The target was a probable phosphoglycerate mutase from Actinomycetes.

Target sequence: MRTLYAVTHPEATHHVERVVGGWHDSRLTPAGLSAAAAIAQALRAQIPDGAEVELFSSDLLRTRQTAEKVAELFGVSPILDPRLREKSYGEAGGRPQEWLDRRFIPPPAAGERLEHDEGVAGAETRAAVAGRVYAAMDEVVRRPCEHKIIVTCARTTFSHNRAVVSLGDTRHLG

Starting nanobody, numbered sequentially along the chain: DVQLQASGGGSVQAGGSLRLSCVASQNLVSFPVLGWYRQVPGSQRERVALIAGPLTEYAGSVEGRFTISRDNAKNSIYLQMNNLKPEDSAVYYCRAKNWGDYWGQGTQVTVSS

Co-folded model of the target and the binder:
């Protein structure tokens, strides 16, 4: 049986600076680094000593920094995959949050949500994010290693037939 | 380039069912976003169903009656259409998206009263 450990990155500078994250390459705050170390300790406690572990991460700095704390404890190197990135907000990335808020066209509560155009040039649709993240996850799941740690903040469903353990505070993901 | 071959259309009476198929010339795992669209002459092509990872979405007019699926082993996308109505008559097109945006040639569905 394969066990997936889904890890979200903790607090990053774009949160405290009130700028749009997405593919803006913000870093963890000092509090974020401490939380990442705590997440790594929680994973160490859950995964048997001597078990083979693979570690995957998006290539964004904040997820790489989170993965590094895990890597130190497990003695592994992260495999970076840009398909695991958080949703892109295109031209909004790195701009003040209020800039996005004034332009953002929210999806309807029901109906045509997956390809909804949010009104921001270069921003990904929900369908595009789900498609690329699921493709990456499918490849990870097919690998023989029993314990897989995945550092990502993409808002997609991981609730298929695998045992999934979620770690980290997801409140900043909305 | 990617070729998509749509099939399974035909004539059926109202209340009947059809299953559309679309076979890709390349491995479907290369296409994270797949869909079915339809067009009546003189109208815009409309989205019918979309599948992206585990997520599916349907036009309101077909929800509960149509089901999109994929079979990566057969490089195929399907649209199961149940309880068909005359207003479902159209040419149906499959679509596959990755870095490119590819369309099948279409398959005609005709639903008679």
């Amino acid at each position: 049986m394969r066990t997936l450990y889904a890890v979200t990155h903790p607090e990053a500078t774009h949160h405290v600076e009130r700028v749009v994250g997405g593919w803006h390459d913000s870093r963890l705050t000092p509090a974020g680094l401490s939380a990442a170390a705590a997440i790594a300790q929680a994973l160490r406690a859950q995964i048997p000593d001597g078990a083979e572990v693979e570690l995957f991460s998006s290539d964004l700095l904040r997820t790489r920094q989170t993965a590094e704390k895990v890597a130190e404890l497990f003695g592994v190197s992260p495999i970076l995959d840009p398909r695991l990135r958080e949703k892109s907000y295109g031209e909004a990335g790195g701009r003040p949050q209020e800039w996005l808020d004034r332009r953002f066209i929210p999806p309807p509560a029901a109906g045509e949500r997956l390809e909804h155009d949010e009104g921001v040039a270069g921003a990904e649709t929900r369908a595009a994010v789900a498609g690329r993240v699921y493709a990456a996850m499918d490849e990870v799941v097919r690998r023989p290693c029993e314990h897989k740690i995945i550092v990502t903040c993409a808002r997609t469903t991981f609730s298929h037939n695998r045992a999934v353990v979620s770690l980290g505070d997801t409140r900043h993901l909305g | 380039d990617v070729q998509l071959q749509a099939s399974g259309g035909g004539s059926v009476q109202a209340g009947g069912s059809l299953r559309l198929s679309c076979v890709a010339s390349q491995n479907l795992v290369s296409f994270p976003v797949l869909g079915w669209y339809r067009q009546v002459p003189g109208s815009q092509r409309e989205r019918v169903a979309l599948i992206a990872g585990p997520l599916t979405e349907y036009a309101g007019s077909v929800e509960g009656r149509f089901t999109i699926s994929r079979d990566n082993a057969k490089n195929s996308i399907y649209l199961q259409m149940n309880n068909l109505k005359p207003e479902d008559s159209a040419v149906y097109y499959c679509r596959a998206k990755n870095w490119g945006d590819y369309w099948g040639q279409g398959t005609q569905v005709t639903v008679s009263s």

All structures and binding changes here were predicted by computer, and none was measured in the lab.

Round 1 made Leu50Asp + Glu57Trp in the binder's CDR2. Leu50 had rested against target Leu114 and Glu115, while Glu57 lay along target Glu112, Arg113 and Leu114, hydrogen-bonding to the backbone of Arg113 and Leu114. Predicted association was strongly disfavored relative to the parent sequence, meaning the best design so far. The variant had no reliable placement on the target. Aspartate probably put a negative charge beside Glu115, and tryptophan's side chain could not accept those hydrogen bonds.

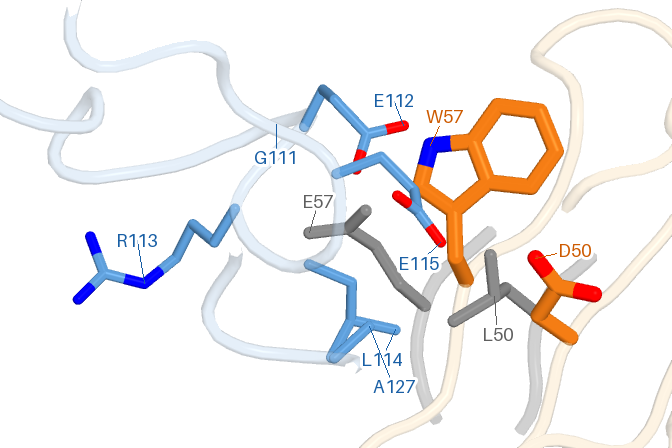
Glu57Trp + Leu50Asp near target Glu112 to Glu115, with old side chains gray, new ones orange and target residues blue. Here and below, any dashes link polar atoms that lie close in one sampled model; only those that persist from model to model count as bonds in the text.

Round 2 tried Pro32Val + Leu55Ile. Pro32 in CDR1 had sat against target Gly131, and Leu55 in CDR2 against target Leu114, Arg126 and Ala130. The predicted call was much reduced binding. No convincing complex emerged, so contacts could not explain it, though β-branched side chains may have altered the loop shapes.

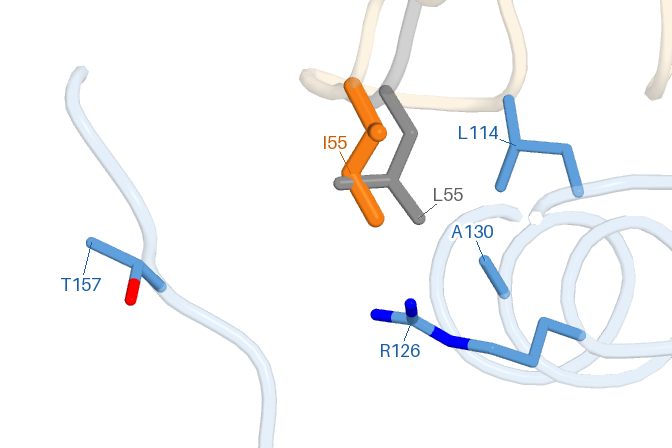
Leu55Ile beside target Leu114, Arg126 and Ala130.

Round 3 changed CDR2 with Ala52Asn + Pro54Leu + Leu55Glu. Ala52 had touched target Ala127, Pro54 had met target Tyr134, and Leu55 had covered the patch around target Leu114. With these substitutions, the modelled interaction was severely undermined. The binding position became uncertain, plausibly because an amide and a carboxylate were costly to bury against a largely nonpolar surface.

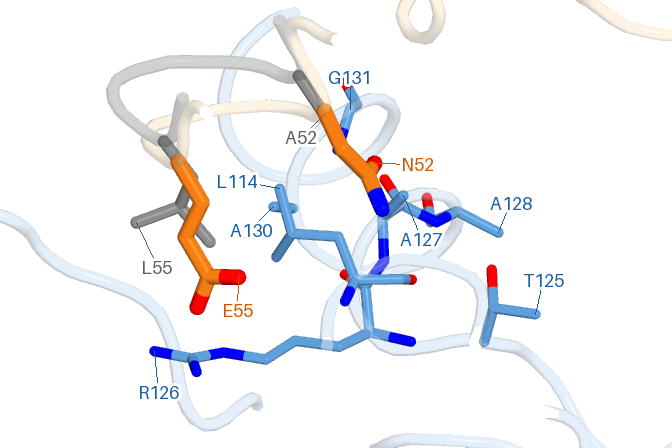
Leu55Glu + Ala52Asn laid onto the parent's pose, near target Leu114, Arg126 and Ala127.

Round 4 introduced Pro32Ala + Ala52Ile + Leu55Met, at positions that had faced target Gly131, Ala127 and the Leu114 patch, respectively. The combination was predicted to weaken the interaction greatly. It gave no dependable pose despite staying nonpolar, which suggested that shape mattered too. Isoleucine, for example, may have crowded the target helix at Ala127.

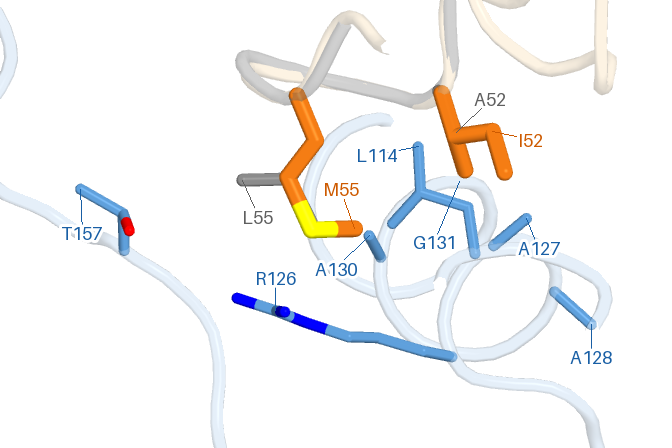
Leu55Met + Ala52Ile overlaid on the parent's pose, with target Leu114, Ala127 and Ala130.

Round 5 was Val33Ser + Leu55Glu + Glu57Gln. Val33 in CDR1 had contacted target Ala127, and both Leu55 and Glu57 had leaned on target Leu114. The computed verdict was strongly destabilizing for binding. No clear interface remained, and I suspect the loss of nonpolar cover at binder positions 33 and 55 contributed.

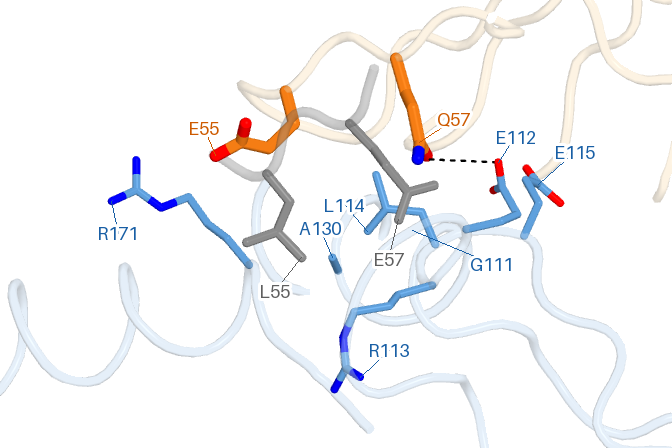
Glu57Gln + Leu55Glu beside target Glu112, Arg113 and Leu114.

Round 6 combined Ala52Thr + Glu57Phe + Arg95Tyr. Ala52 had touched target Ala127 and Glu57 had held the target backbone, while Arg95 in CDR3 had no consistent partner. This binder was expected to be far looser than the parent sequence. It could not be placed with confidence. Phenylalanine's inability to replace the glutamate's hydrogen bonds was one possible cause.

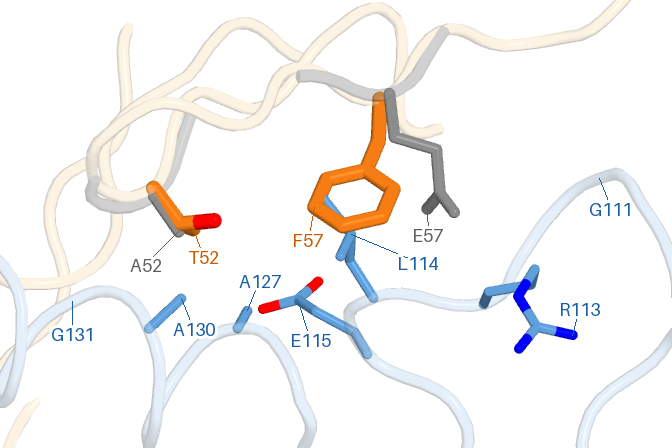
Glu57Phe + Ala52Thr superimposed on the parent's pose, near target Arg113, Leu114 and Ala127.

Round 7 tested Leu50Ile + Pro54Val + Leu55Phe. Both leucines had contacted target Leu114, and the proline had met target Tyr134. For this binder, modelled association was heavily disfavored relative to the parent sequence. There was no trustworthy pose to inspect, but branching and extra bulk may have spoiled the fit of CDR2.

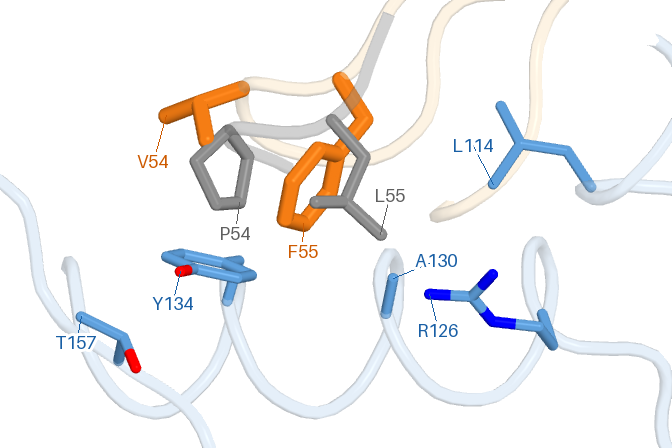
Leu55Phe + Pro54Val with target Leu114, Ala130 and Tyr134.

Round 8 made Pro54Val + Leu55Gln + Glu57Ala, replacing residues that had met target Tyr134, the Leu114 patch and the backbone of Arg113 and Leu114. The prediction was a large reduction in binding. No definite arrangement appeared. Alanine lacked the hydrogen-bonding carboxylate, and glutamine probably suited the nonpolar patch poorly.

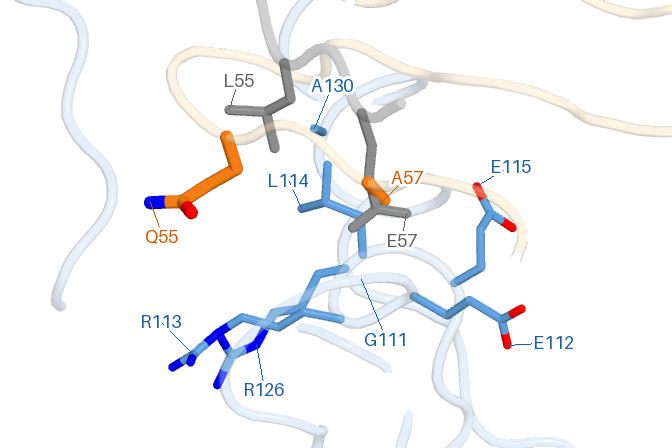
Glu57Ala + Leu55Gln near target Arg113, Leu114 and Arg126.

Round 9 paired Val33Leu + Glu57Met. Valine had rested on target Ala127, and glutamate along the target loop from Glu112 to Leu114. Owing to this pair, the predicted interaction was badly undermined. The complex was poorly defined. Methionine offered similar reach without a carboxylate, hinting that length alone was insufficient, although the larger leucine could also have been responsible.

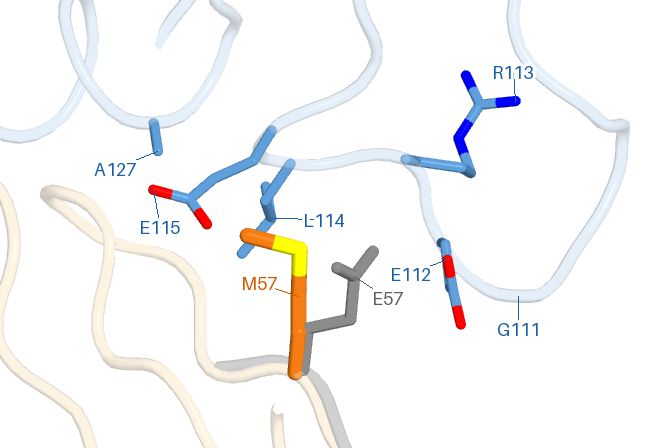
Glu57Met laid onto the parent's pose, beside target Glu112, Arg113 and Leu114.

Round 10 tried Pro32Asn + Val33Tyr + Gly53Gln. Pro32 and Val33 had met target Gly131 and Ala127, while Gly53 had only grazed target Ala130, Gly131 and Tyr134. Together they were predicted to weaken the interaction sharply. No credible pose resulted, perhaps because tyrosine and glutamine needed more room than the helix face allowed.

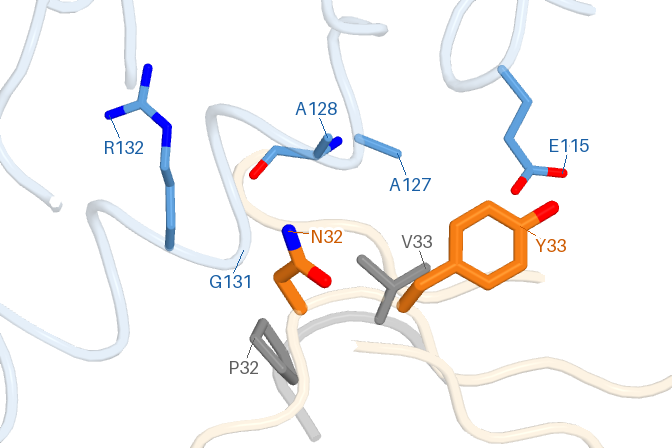
Val33Tyr + Pro32Asn overlaid on the parent's pose, near target Ala127, Ala128 and Gly131.

Round 11, still built on the starting nanobody, made Pro32Phe + Pro54Asp. These prolines had touched target Gly131 and Tyr134, respectively. The computed verdict was strongly stabilizing for binding, and the variant became the parent sequence.

Phe32 kept the Gly131 contact and reached target Arg83 and Arg132, while Asp54 stayed against Tyr134. Trp99 in the binder's CDR3 now settled against target Trp23, Pro82 and Arg83. In exchange, binder Leu55 left target Arg126 and Ala130, and binder Lys97 lost its salt bridge to target Glu115. A glycine leaves a hollow on a helix surface, and the phenyl ring probably filled it while lying against the arginines, though neither substitution was tested alone.

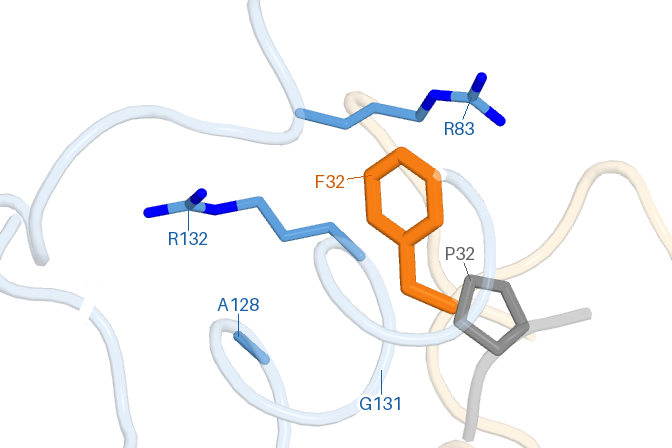
Pro32Phe among target Arg83, Gly131 and Arg132.

Round 12 added Leu50Lys + Ala59His. Leu50 had lain against target Leu114 and Glu115, and Ala59 had just brushed target Glu112. The binder was expected to be far looser than the parent sequence. Its placement was unreliable, leaving the cause unclear. Lost nonpolar packing or a poorly accommodated histidine may have outweighed any attraction between lysine and the glutamates.

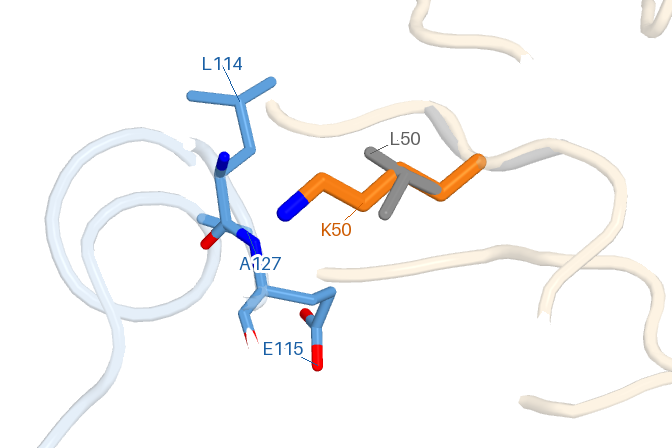
Leu50Lys superimposed on the parent's pose, with target Leu114, Glu115 and Ala127.

Round 13 tested Glu57Asp + Tyr58Arg. Glu57 had touched target Glu112 and Leu114 and hydrogen-bonded to the loop backbone, while Tyr58 had skimmed target Glu112. Predicted association was strongly disfavored relative to the parent sequence. Asp57 still touched Leu114 but made no backbone hydrogen bonds, and Arg58 found no lasting partner, although binder Leu50 gained target Ala127. Aspartate has the same charge but is one methylene shorter, so it probably could not reach the backbone.

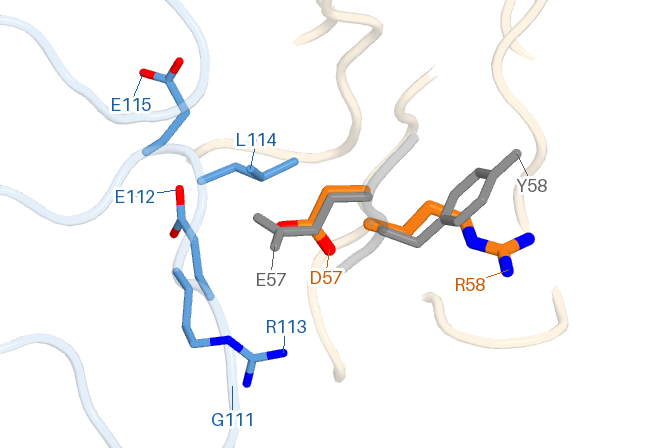
Glu57Asp + Tyr58Arg beside target Glu112, Arg113 and Leu114.

Round 14 made Phe32Tyr + Leu55Ala + Tyr58Leu. Phe32 had contacted target Arg83, Gly131 and Arg132, Leu55 had met target Leu114, and Tyr58 had lightly touched target Glu112. The predicted call was reduced binding. Tyr32 traded Arg83 for target Ala128, Ala55 hardly reached Leu114, and Leu58 had no steady contact. Binder Trp99 lost target Trp23, Pro82 and Arg83. New contacts from binder Val29 to target Ala135 and Asp138, and from binder Arg70 to target Tyr134, apparently did not compensate.

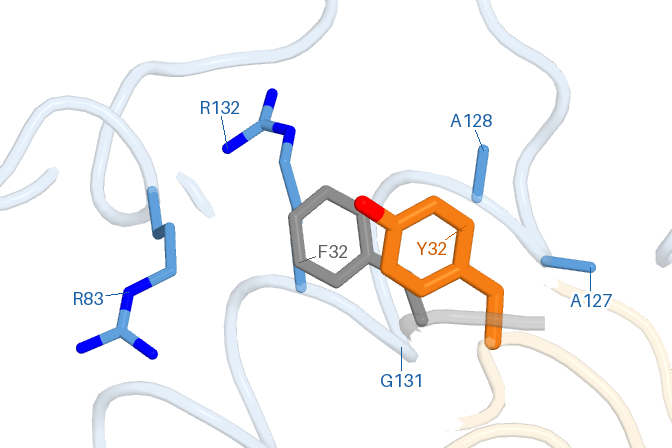
Phe32Tyr near target Arg83, Ala128, Gly131 and Arg132.

Round 15 combined Phe32Tyr + Asp54Glu + Ala59Arg. The old residues had occupied the site around target Gly131, rested on target Tyr134 and grazed target Glu112, respectively. With this set, the modelled interaction was greatly undermined. Yet Tyr32 kept phenylalanine's partners and added target Ala135, Glu54 stayed on Tyr134, and Arg59 still only grazed Glu112. The contacts did not explain the loss.

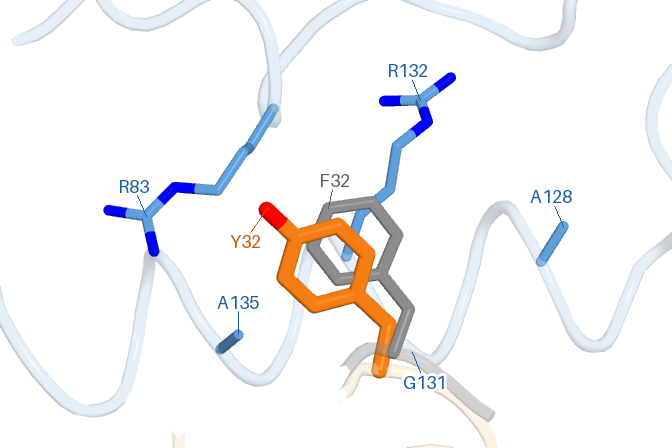
Phe32Tyr with target Arg83, Gly131, Arg132 and Ala135.

Round 16 was Ser30Thr + Asp54Pro + Asp101Glu. Asp54 had rested on target Tyr134, while Ser30 in CDR1 and Asp101 in CDR3 had no regular target contact. This set was predicted to strengthen the interaction, and it became the parent sequence. The restored Pro54 met Tyr134, and Thr30 and Glu101 remained without steady partners. Binder Leu50 gained target Ala127, and binder Glu57 regained packing against target Arg113. Proline may have stiffened CDR2 in a useful shape, though indirect effects of the other substitutions remained possible.

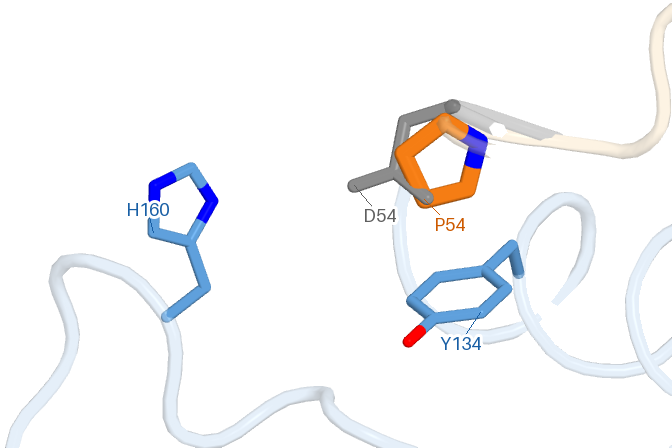
Asp54Pro beside target Tyr134 and His160.

Round 17 tried Ala52Tyr + Thr56Ser + Arg95Lys. Ala52 had touched target Ala127, Thr56 had brushed target Leu114, and Arg95 by now formed a salt bridge with target Glu115. The binder was expected to be looser than the parent sequence. Tyr52 reached target Leu114 and Ala130 instead, Ser56 had no steady contact, and Lys95 kept the bridge. Binder Val33 and Leu50 both lost Ala127, and binder Arg47 lost Glu115. The bulky tyrosine probably wedged the surfaces apart near Ala127, outweighing a new hydrogen bond from binder Tyr37 to Glu115 and contact between binder Leu55 and target Tyr134.

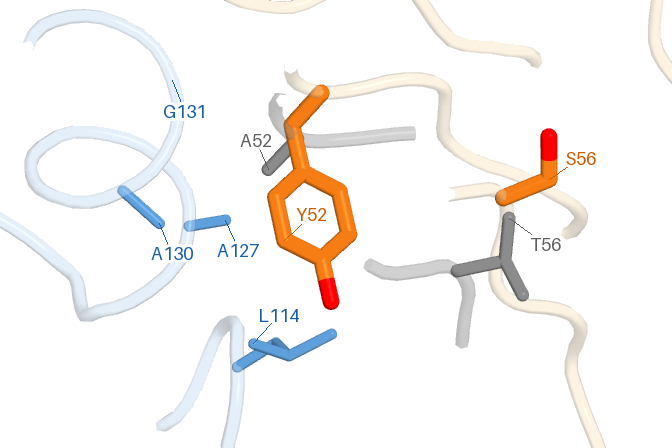
Ala52Tyr + Thr56Ser near target Leu114, Ala127 and Ala130.

Round 18 paired Phe32Tyr + Leu50Lys. Phe32 had lain against target Arg83, Gly131 and Arg132, and Leu50 against target Leu114, Glu115 and Ala127. Predicted association was disfavored relative to the parent sequence. The binder shifted, with Tyr32 moving to target Ala127 and Ala128, Lys50 forming salt bridges to target Glu112 and Glu115, and Leu55 regaining target Arg126 and Ala130. However, binder Glu57 came close to the like-charged Glu112, and binder Gly60 lost its backbone hydrogen bond to that residue. Binder Arg47 and Trp99 also lost target Glu115 and Trp23, respectively. The salt bridges seemingly came at the expense of the wider fit.

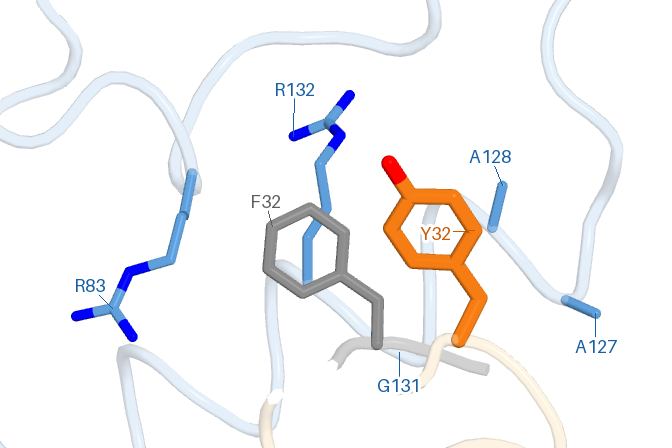
Phe32Tyr with target Arg83, Ala127, Ala128 and Gly131.

The best design overall came from round 16 and differed from the start by Ser30Thr + Pro32Phe + Asp101Glu. It was predicted to bind far better than the starting nanobody, with moderate confidence in its modelled interface.

Final sequence: DVQLQASGGGSVQAGGSLRLSCVASQNLVTFFVLGWYRQVPGSQRERVALIAGPLTEYAGSVEGRFTISRDNAKNSIYLQMNNLKPEDSAVYYCRAKNWGEYWGQGTQVTVSS

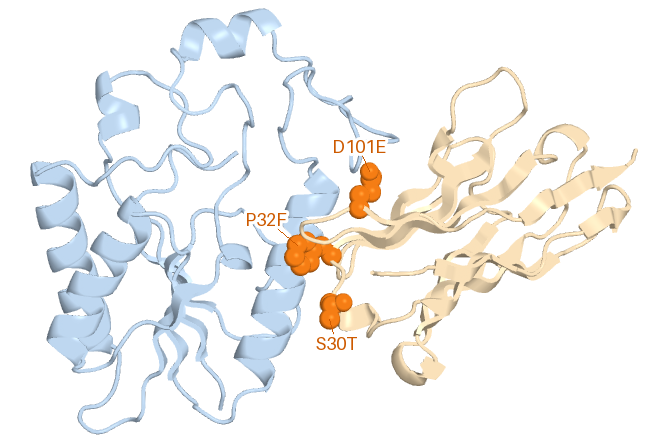
The whole final complex, with the target pale blue, the binder pale orange and side chains that differ from the start as orange spheres.

For this target, the predictions favored aromatic packing around target Arg83, with binder Phe32 lying over target Gly131 and Arg132 and binder Trp99 reaching target Trp23 and Pro82. Along the helix, they favored compact nonpolar side chains: binder Val33 and Ala52 at target Ala127, and binder Pro54 at target Tyr134. At the target loop, they favored leucines at binder positions 50 and 55 to cover Leu114, and a glutamate at binder position 57 long enough to hydrogen-bond to the backbone. Binder Arg47 and Arg95 supplied positive charge for target Glu112 and Glu115, and the backbone of binder Gly60 also held Glu112.

The predictions argued against tyrosine at binder position 32, extra bulk at 33 or 52, charge at 50, and replacing Leu55 or Glu57 even conservatively. Every round changed several residues together, so these preferences were inferred from combinations and not established one position at a time.